# Side-chain substitutions in a minibinder for a phage tail assembly protein

The target, a phage tail assembly protein from Pseudomonadota, has the sequence: MTDKTPIAAAVSDALDPNTVTLDYPIQRGDQVINTVKLRKPNAGELRGIKLVDLLQMDVSAVAALLPRITEPTLTAADVNRLDPADLVAIGTLTAGFFLPKAQREFLTA

The starting minibinder, 67 residues forming two helices, is: SSISESEAEAFYRLQLRNIRRLVARLRRRAREAGDPEAIRRLRRRGRRYWRNLERNFRRFMRRLRRQ

The site is mostly helical, spanning target residues Leu55 to Val62, Asp83 to Ala95 and Leu99 to Ala109, with loop residues Asp23 and Tyr24. All structures and outcomes here are computed predictions, not measurements. Each variant is compared with the parent sequence, the best design up to that point.

## 1. R29F

Binder Arg29, in the first helix, has no assignable partners because the starting design cannot be placed reliably. Phenylalanine is predicted to be harmful, and the placement stays uncertain.

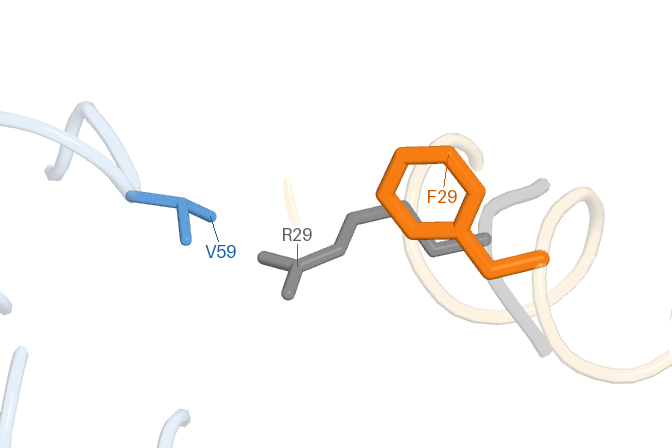
R29F near target Val59, with the old side chain gray, the new one orange and the target blue. Throughout, dashed lines are the polar contacts of just the one model drawn; only those that persist from model to model count as bonds in the text.

## 2. R41W

Binder Arg41, in the second helix, likewise lacks defined partners. The calculation disfavors tryptophan here, and no dependable complex emerges.

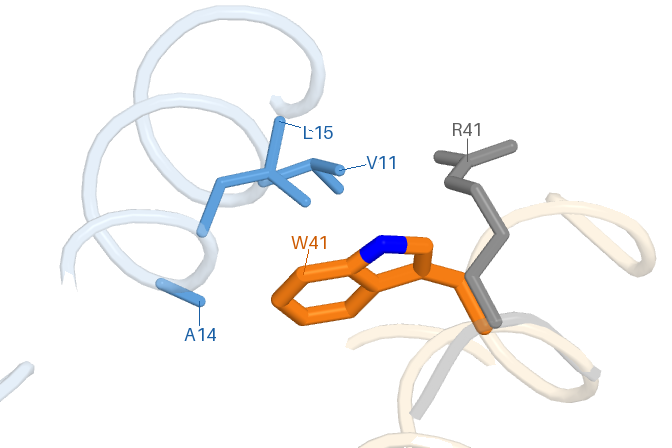
R41W near target Val11, Ala14 and Leu15, with the old binder superimposed on the new pose.

## 3. R41Q

The same binder arginine becomes a neutral, polar glutamine. This variant is less likely to bind, by the model. Both replacements remove a positive charge, but without a settled pose its role is unclear.

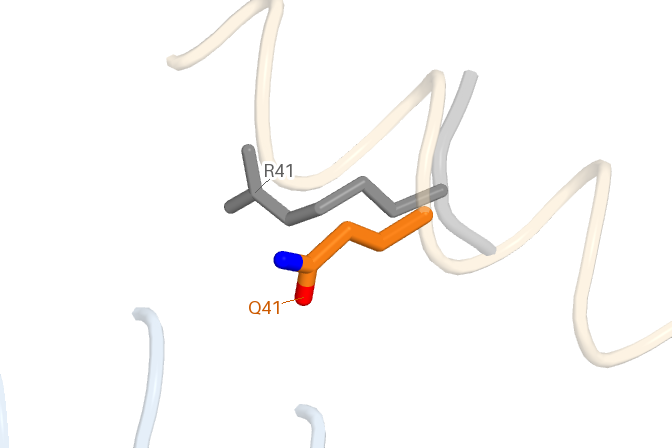
R41Q, with the old binder superimposed on the new pose and no target residue close enough to draw.

## 4. R45Y

Binder Arg45, a turn further along and also without known partners, becomes tyrosine. Binding is predicted to be weaker, with no reliable contacts to explain why.

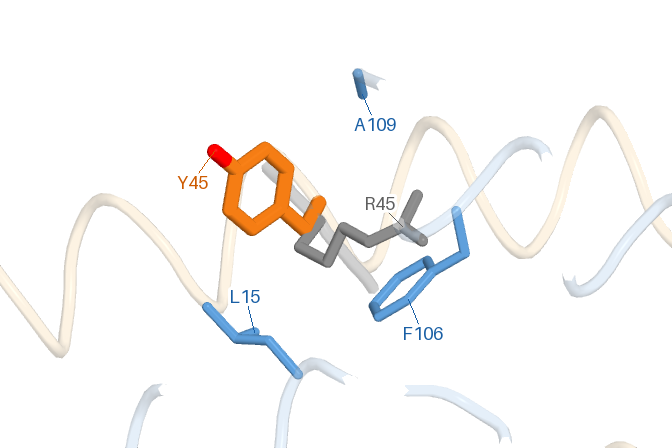
R45Y near target Leu15, Phe106 and Ala109, with the old binder superimposed on the new pose.

## 5. L22F and F60Y

Binder Leu22 and Phe60, on different helices, have no established contacts. Substituting both is predicted to be helpful, giving a new parent sequence with a defined pose. Binder Phe22 nestles among target Met57, Val59, Leu87, Val88 and Gly91, while binder Tyr60 meets target Phe106. The ring at 22 plausibly anchors the helix in a hydrophobic pocket, although neither substitution is tested alone.

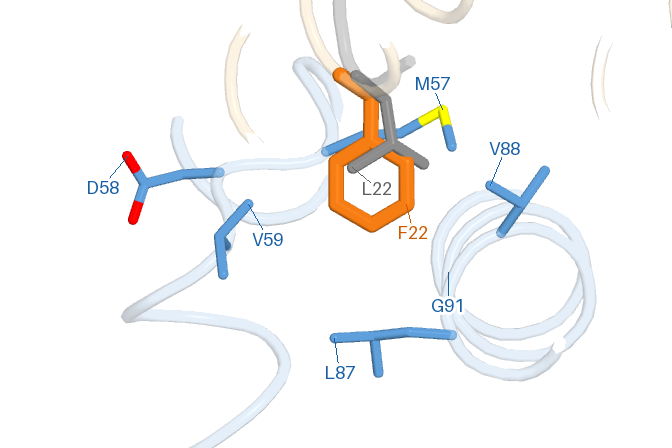
L22F among target Met57, Val59, Leu87, Val88 and Gly91.

## 6. L53E

Binder Leu53 rests against target Phe106. Glutamate is predicted to be severely damaging, and the defined pose disappears. Burying a carboxylate against an aromatic ring probably costs hydration with little in return.

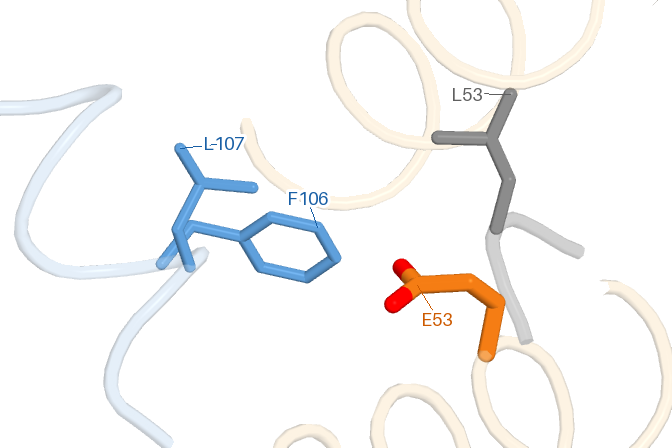
L53E beside target Phe106 and Leu107.

## 7. Y49E

Binder Tyr49, in the second helix, contacts target Thr92. The calculation favors glutamate, which is carried forward. It lies against target Val88 and Ala89; meanwhile binder Val23 reaches target Val88, and binder Ala38 leaves target Pro84. A smaller side chain may let the helices settle differently.

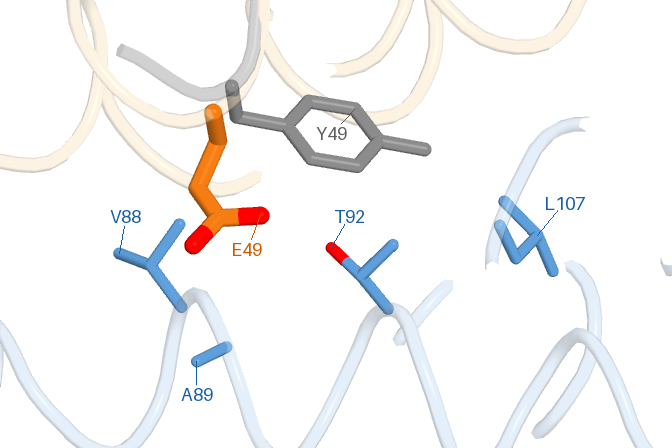
Y49E near target Val88, Ala89, Thr92 and Leu107.

## 8. L42F

Binder Leu42 sits against target Pro84 and Ala85. With phenylalanine, the design is predicted to bind far more weakly and can no longer be positioned reliably. The rigid ring may be too large for this spot.

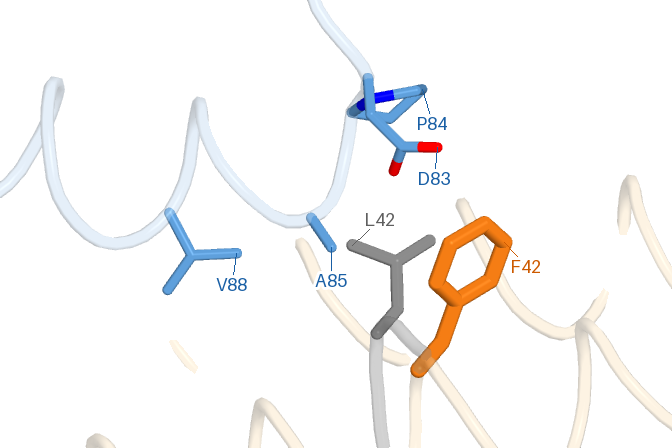
L42F near target Asp83, Pro84, Ala85 and Val88.

## 9. L42T

The same binder leucine, facing target Pro84 and Ala85, becomes threonine. This is predicted to be highly advantageous and enters the parent sequence. Binder Thr42 retains target Pro84, binder Leu26 gains target Val88, binder Arg41 gains target Ala85, and binder Asn56 hydrogen-bonds to the backbone of target Leu107. Binder Arg45 loses its salt bridge to target Asp86, and binder Glu49 leaves target Val88. Taken with L42F, this suggests that less bulk allows a closer fit.

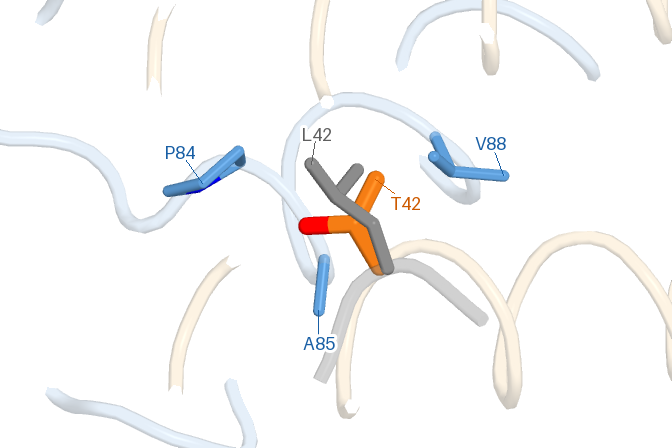
L42T beside target Pro84, Ala85 and Val88.

## 10. I19L and F22V

Binder Ile19 touches target Met57 and Thr92, and binder Phe22 fills the adjacent pocket. The double variant is much less likely to bind, by the model. Binder Leu19 only grazes target Val88 and Thr92, while binder Val22 keeps just target Met57, which binder Asn18 loses. An underfilled pocket is a likely cause, though I19L may contribute.

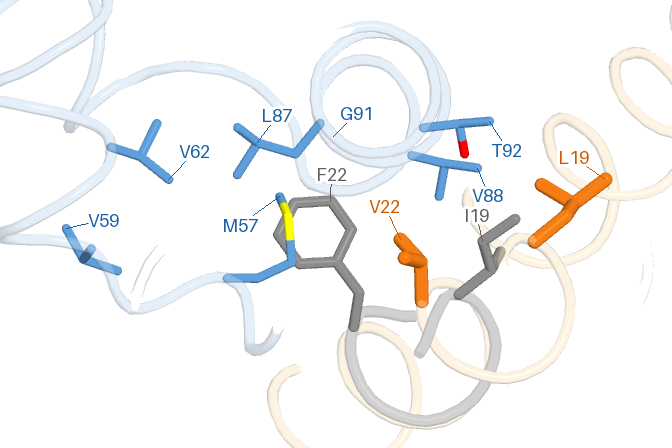
F22V and I19L near target Met57, Val59, Leu87, Val88 and Thr92.

## 11. F22E and R41I

Binder Phe22 occupies the pocket, while binder Arg41 lies against target Tyr24 and Ala85 and forms a salt bridge with target Asp83. The calculation strongly disfavors the paired substitutions, and no trustworthy pose remains. Either a charge in the nonpolar pocket or the lost ion pair could be responsible.

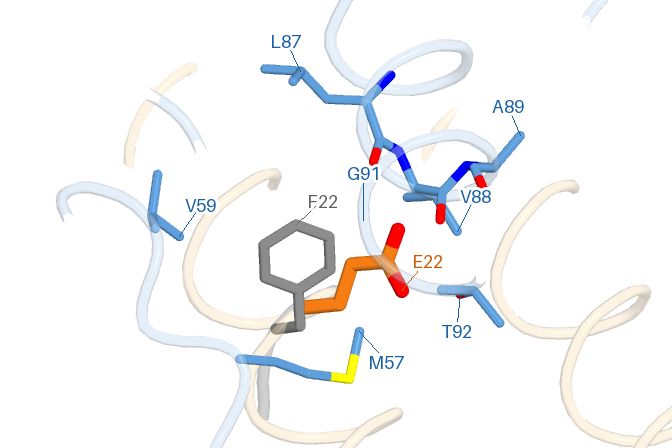
F22E near target Met57, Val59, Leu87 and Val88, with the variant superimposed on the earlier pose.

## 12. V23I, R31E and R66A

Binder Val23 contacts target Val88, whereas binder Arg31 and Arg66 have no persistent partners. Together the substitutions are predicted to be very harmful. Binder Ile23 still meets target Val88, and the other two stay unengaged, but binder Arg41 loses target Ala85 and binder Thr42 loses target Pro84. Extra bulk at 23 might shift the helices, though altered charge could also matter.

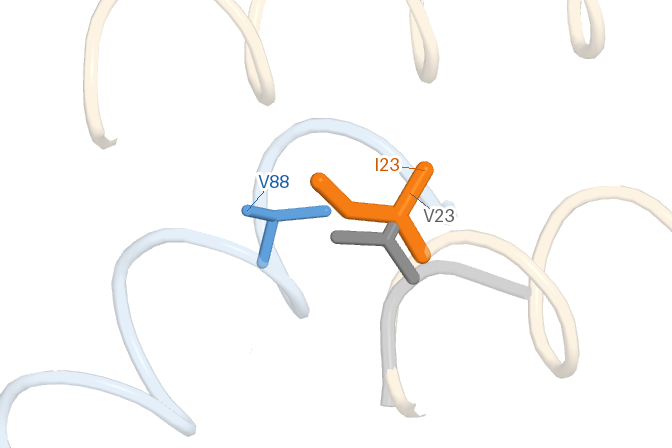
V23I beside target Val88.

## 13. R63Q

Binder Arg63, late in the second helix, only brushes target Glu105. Glutamine is predicted to be harmless, with no clear gain, and is not adopted. Its similarly faint contact with target Ala109 suggests a peripheral position.

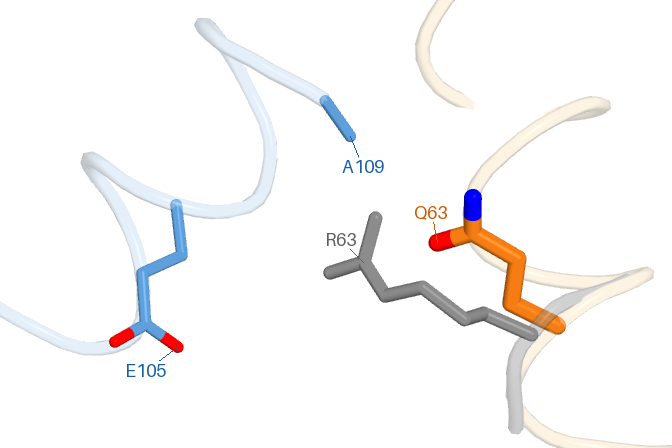
R63Q near target Glu105 and Ala109.

## 14. E49R

Binder Glu49 now lies against target Thr92. Reversing its charge is predicted to weaken binding. Binder Arg49 touches target Val88 and hydrogen-bonds to target Thr92, but binder Asn56 loses its bond to the backbone of target Leu107. Like the original tyrosine, arginine may be too large for the best seating of this helix.

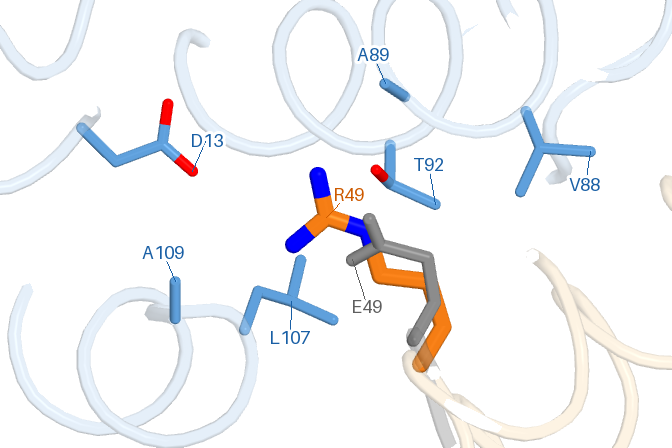
E49R near target Val88, Ala89, Thr92 and Leu107.

## 15. R25T, R29Q and F57R

Binder Arg25 and Arg29 both touch target Val59, and binder Phe57 touches target Phe106. The triple variant is predicted to bind more tightly and becomes the parent sequence. Binder Thr25 and Arg57 keep those partners, while binder Gln29 only skims target Val59. Binder Phe22, Leu26 and Tyr60 gain target Val62, Pro84 and Ala109, respectively. Shorter side chains may let the first helix sit deeper, but the individual effects are unresolved.

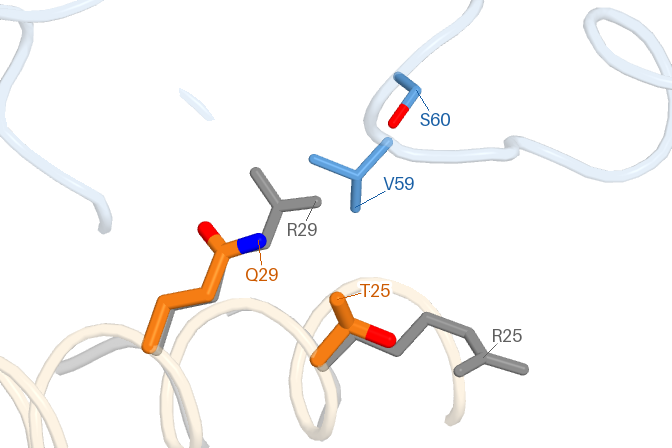
R25T and R29Q beside target Val59 and Ser60.

## 16. I3L and Q29R

Binder Ile3, in the N-terminal loop, is in light contact with target Ala102, as binder Gln29 is with target Val59. The pair is predicted to be tolerated without benefit, so the parent sequence stands. Binder Leu3 spreads over target Ala102, Gln103 and Phe106, and binder Arg29 regains target Val59. Added contact at these edges apparently counts for little.

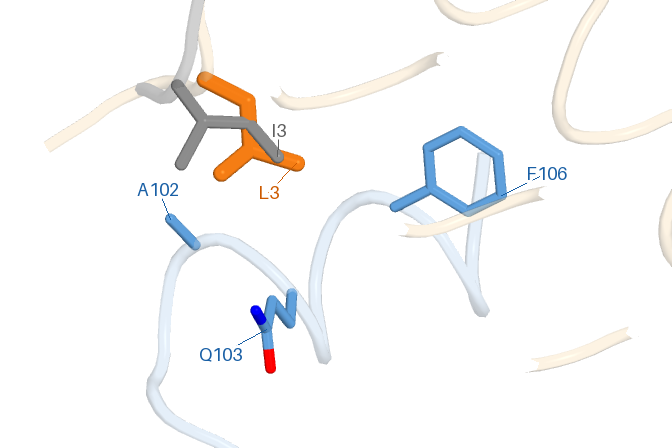
I3L beside target Ala102, Gln103 and Phe106.

## 17. F22I and T25W

Binder Phe22 reaches across the pocket, and binder Thr25 meets target Val59 at its rim. The calculation weighs heavily against this variant. Binder Ile22 loses target Val62, Leu87 and Gly91, while binder Trp25 stays on target Val59. New salt bridges to target Asp23 and Asp86 evidently do not compensate. A poorly filled pocket, a crowded rim or both could explain the result.

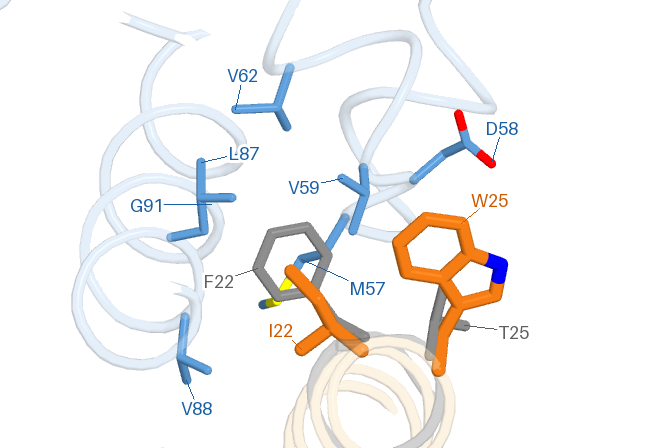
F22I and T25W near target Met57, Val59, Val62, Leu87 and Val88.

## 18. N18I and E49G

Binder Asn18 hydrogen-bonds to the backbone of target Leu55 and touches target Gln56 and Met57; binder Glu49 contacts target Thr92. The combination is predicted to be severely damaging, leaving the pose undefined. Isoleucine cannot form that side-chain hydrogen bond, and glycine tends to destabilize helices, so either may be at fault.

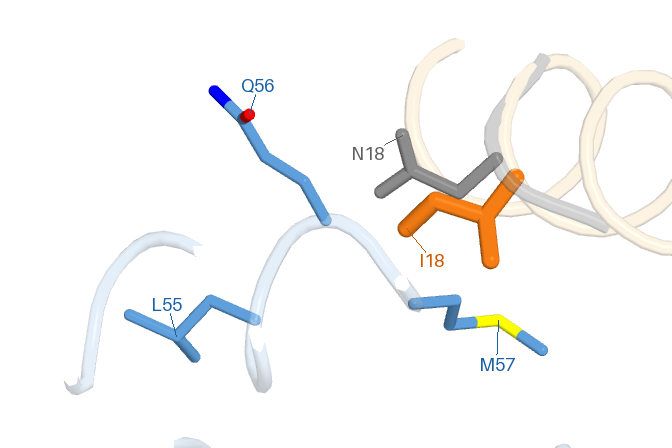
N18I near target Leu55, Gln56 and Met57, with the variant superimposed on the earlier pose.

## 19. A8E

Binder Ala8, early in the first helix, sits against target Phe106. Glutamate makes binding less likely, by the model, and hardly engages the ring. As with L53E, a carboxylate seems poorly suited to this surface.

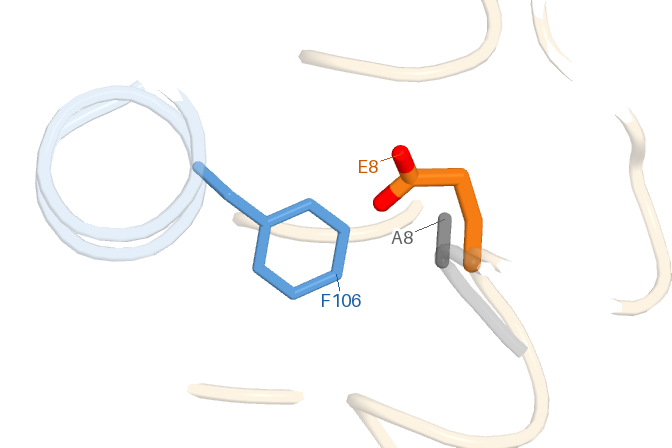
A8E beside target Phe106.

## What the predictions favor

The best design is variant 15, which carries L22F, R25T, R29Q, L42T, Y49E, F57R and F60Y. It has a well-defined modelled interface and is predicted to bind far more tightly than the starting design.

Its sequence is: SSISESEAEAFYRLQLRNIRRFVATLRRQAREAGDPEAIRRTRRRGRREWRNLERNRRRYMRRLRRQ

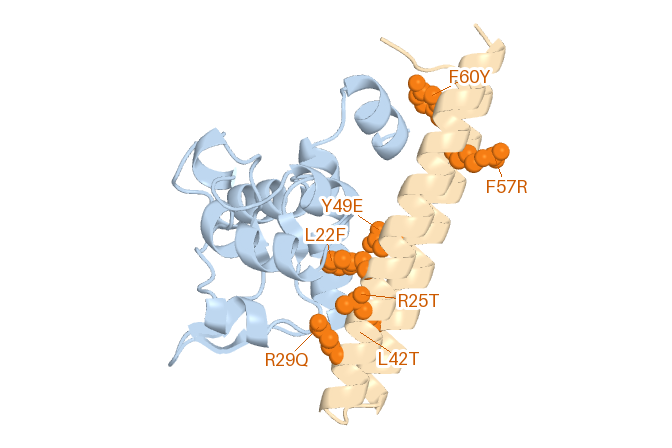
The final complex, with the target pale blue, the binder pale orange and side chains that differ from the start as orange spheres.

The predictions favor covering two hydrophobic regions. The pocket of target Met57, Val59, Val62, Leu87, Val88 and Gly91 suits phenylalanine at binder position 22, flanked by Ile19, Val23 and Leu26. Every replacement of that ring is strongly disfavored, though always alongside another substitution. Target Phe106 is surrounded by binder Ala8, Phe11, Tyr12, Leu53 and Tyr60, together with Asn56 and Arg57, and glutamate at 8 or 53 is best avoided.

Along the second helix, the calculation prefers a small threonine at binder position 42, against target Pro84, and glutamate over tyrosine or arginine at 49, against target Thr92. Polar contacts complete the modelled interface: binder Arg41 pairs with target Asp83, and binder Asn18, Arg21, Asn56 and Arg59 hydrogen-bond to the target backbone. Overall, the predictions favor a filled aromatic pocket and retained polar contacts, while avoiding bulk near target Pro84 and negative charge against target Phe106.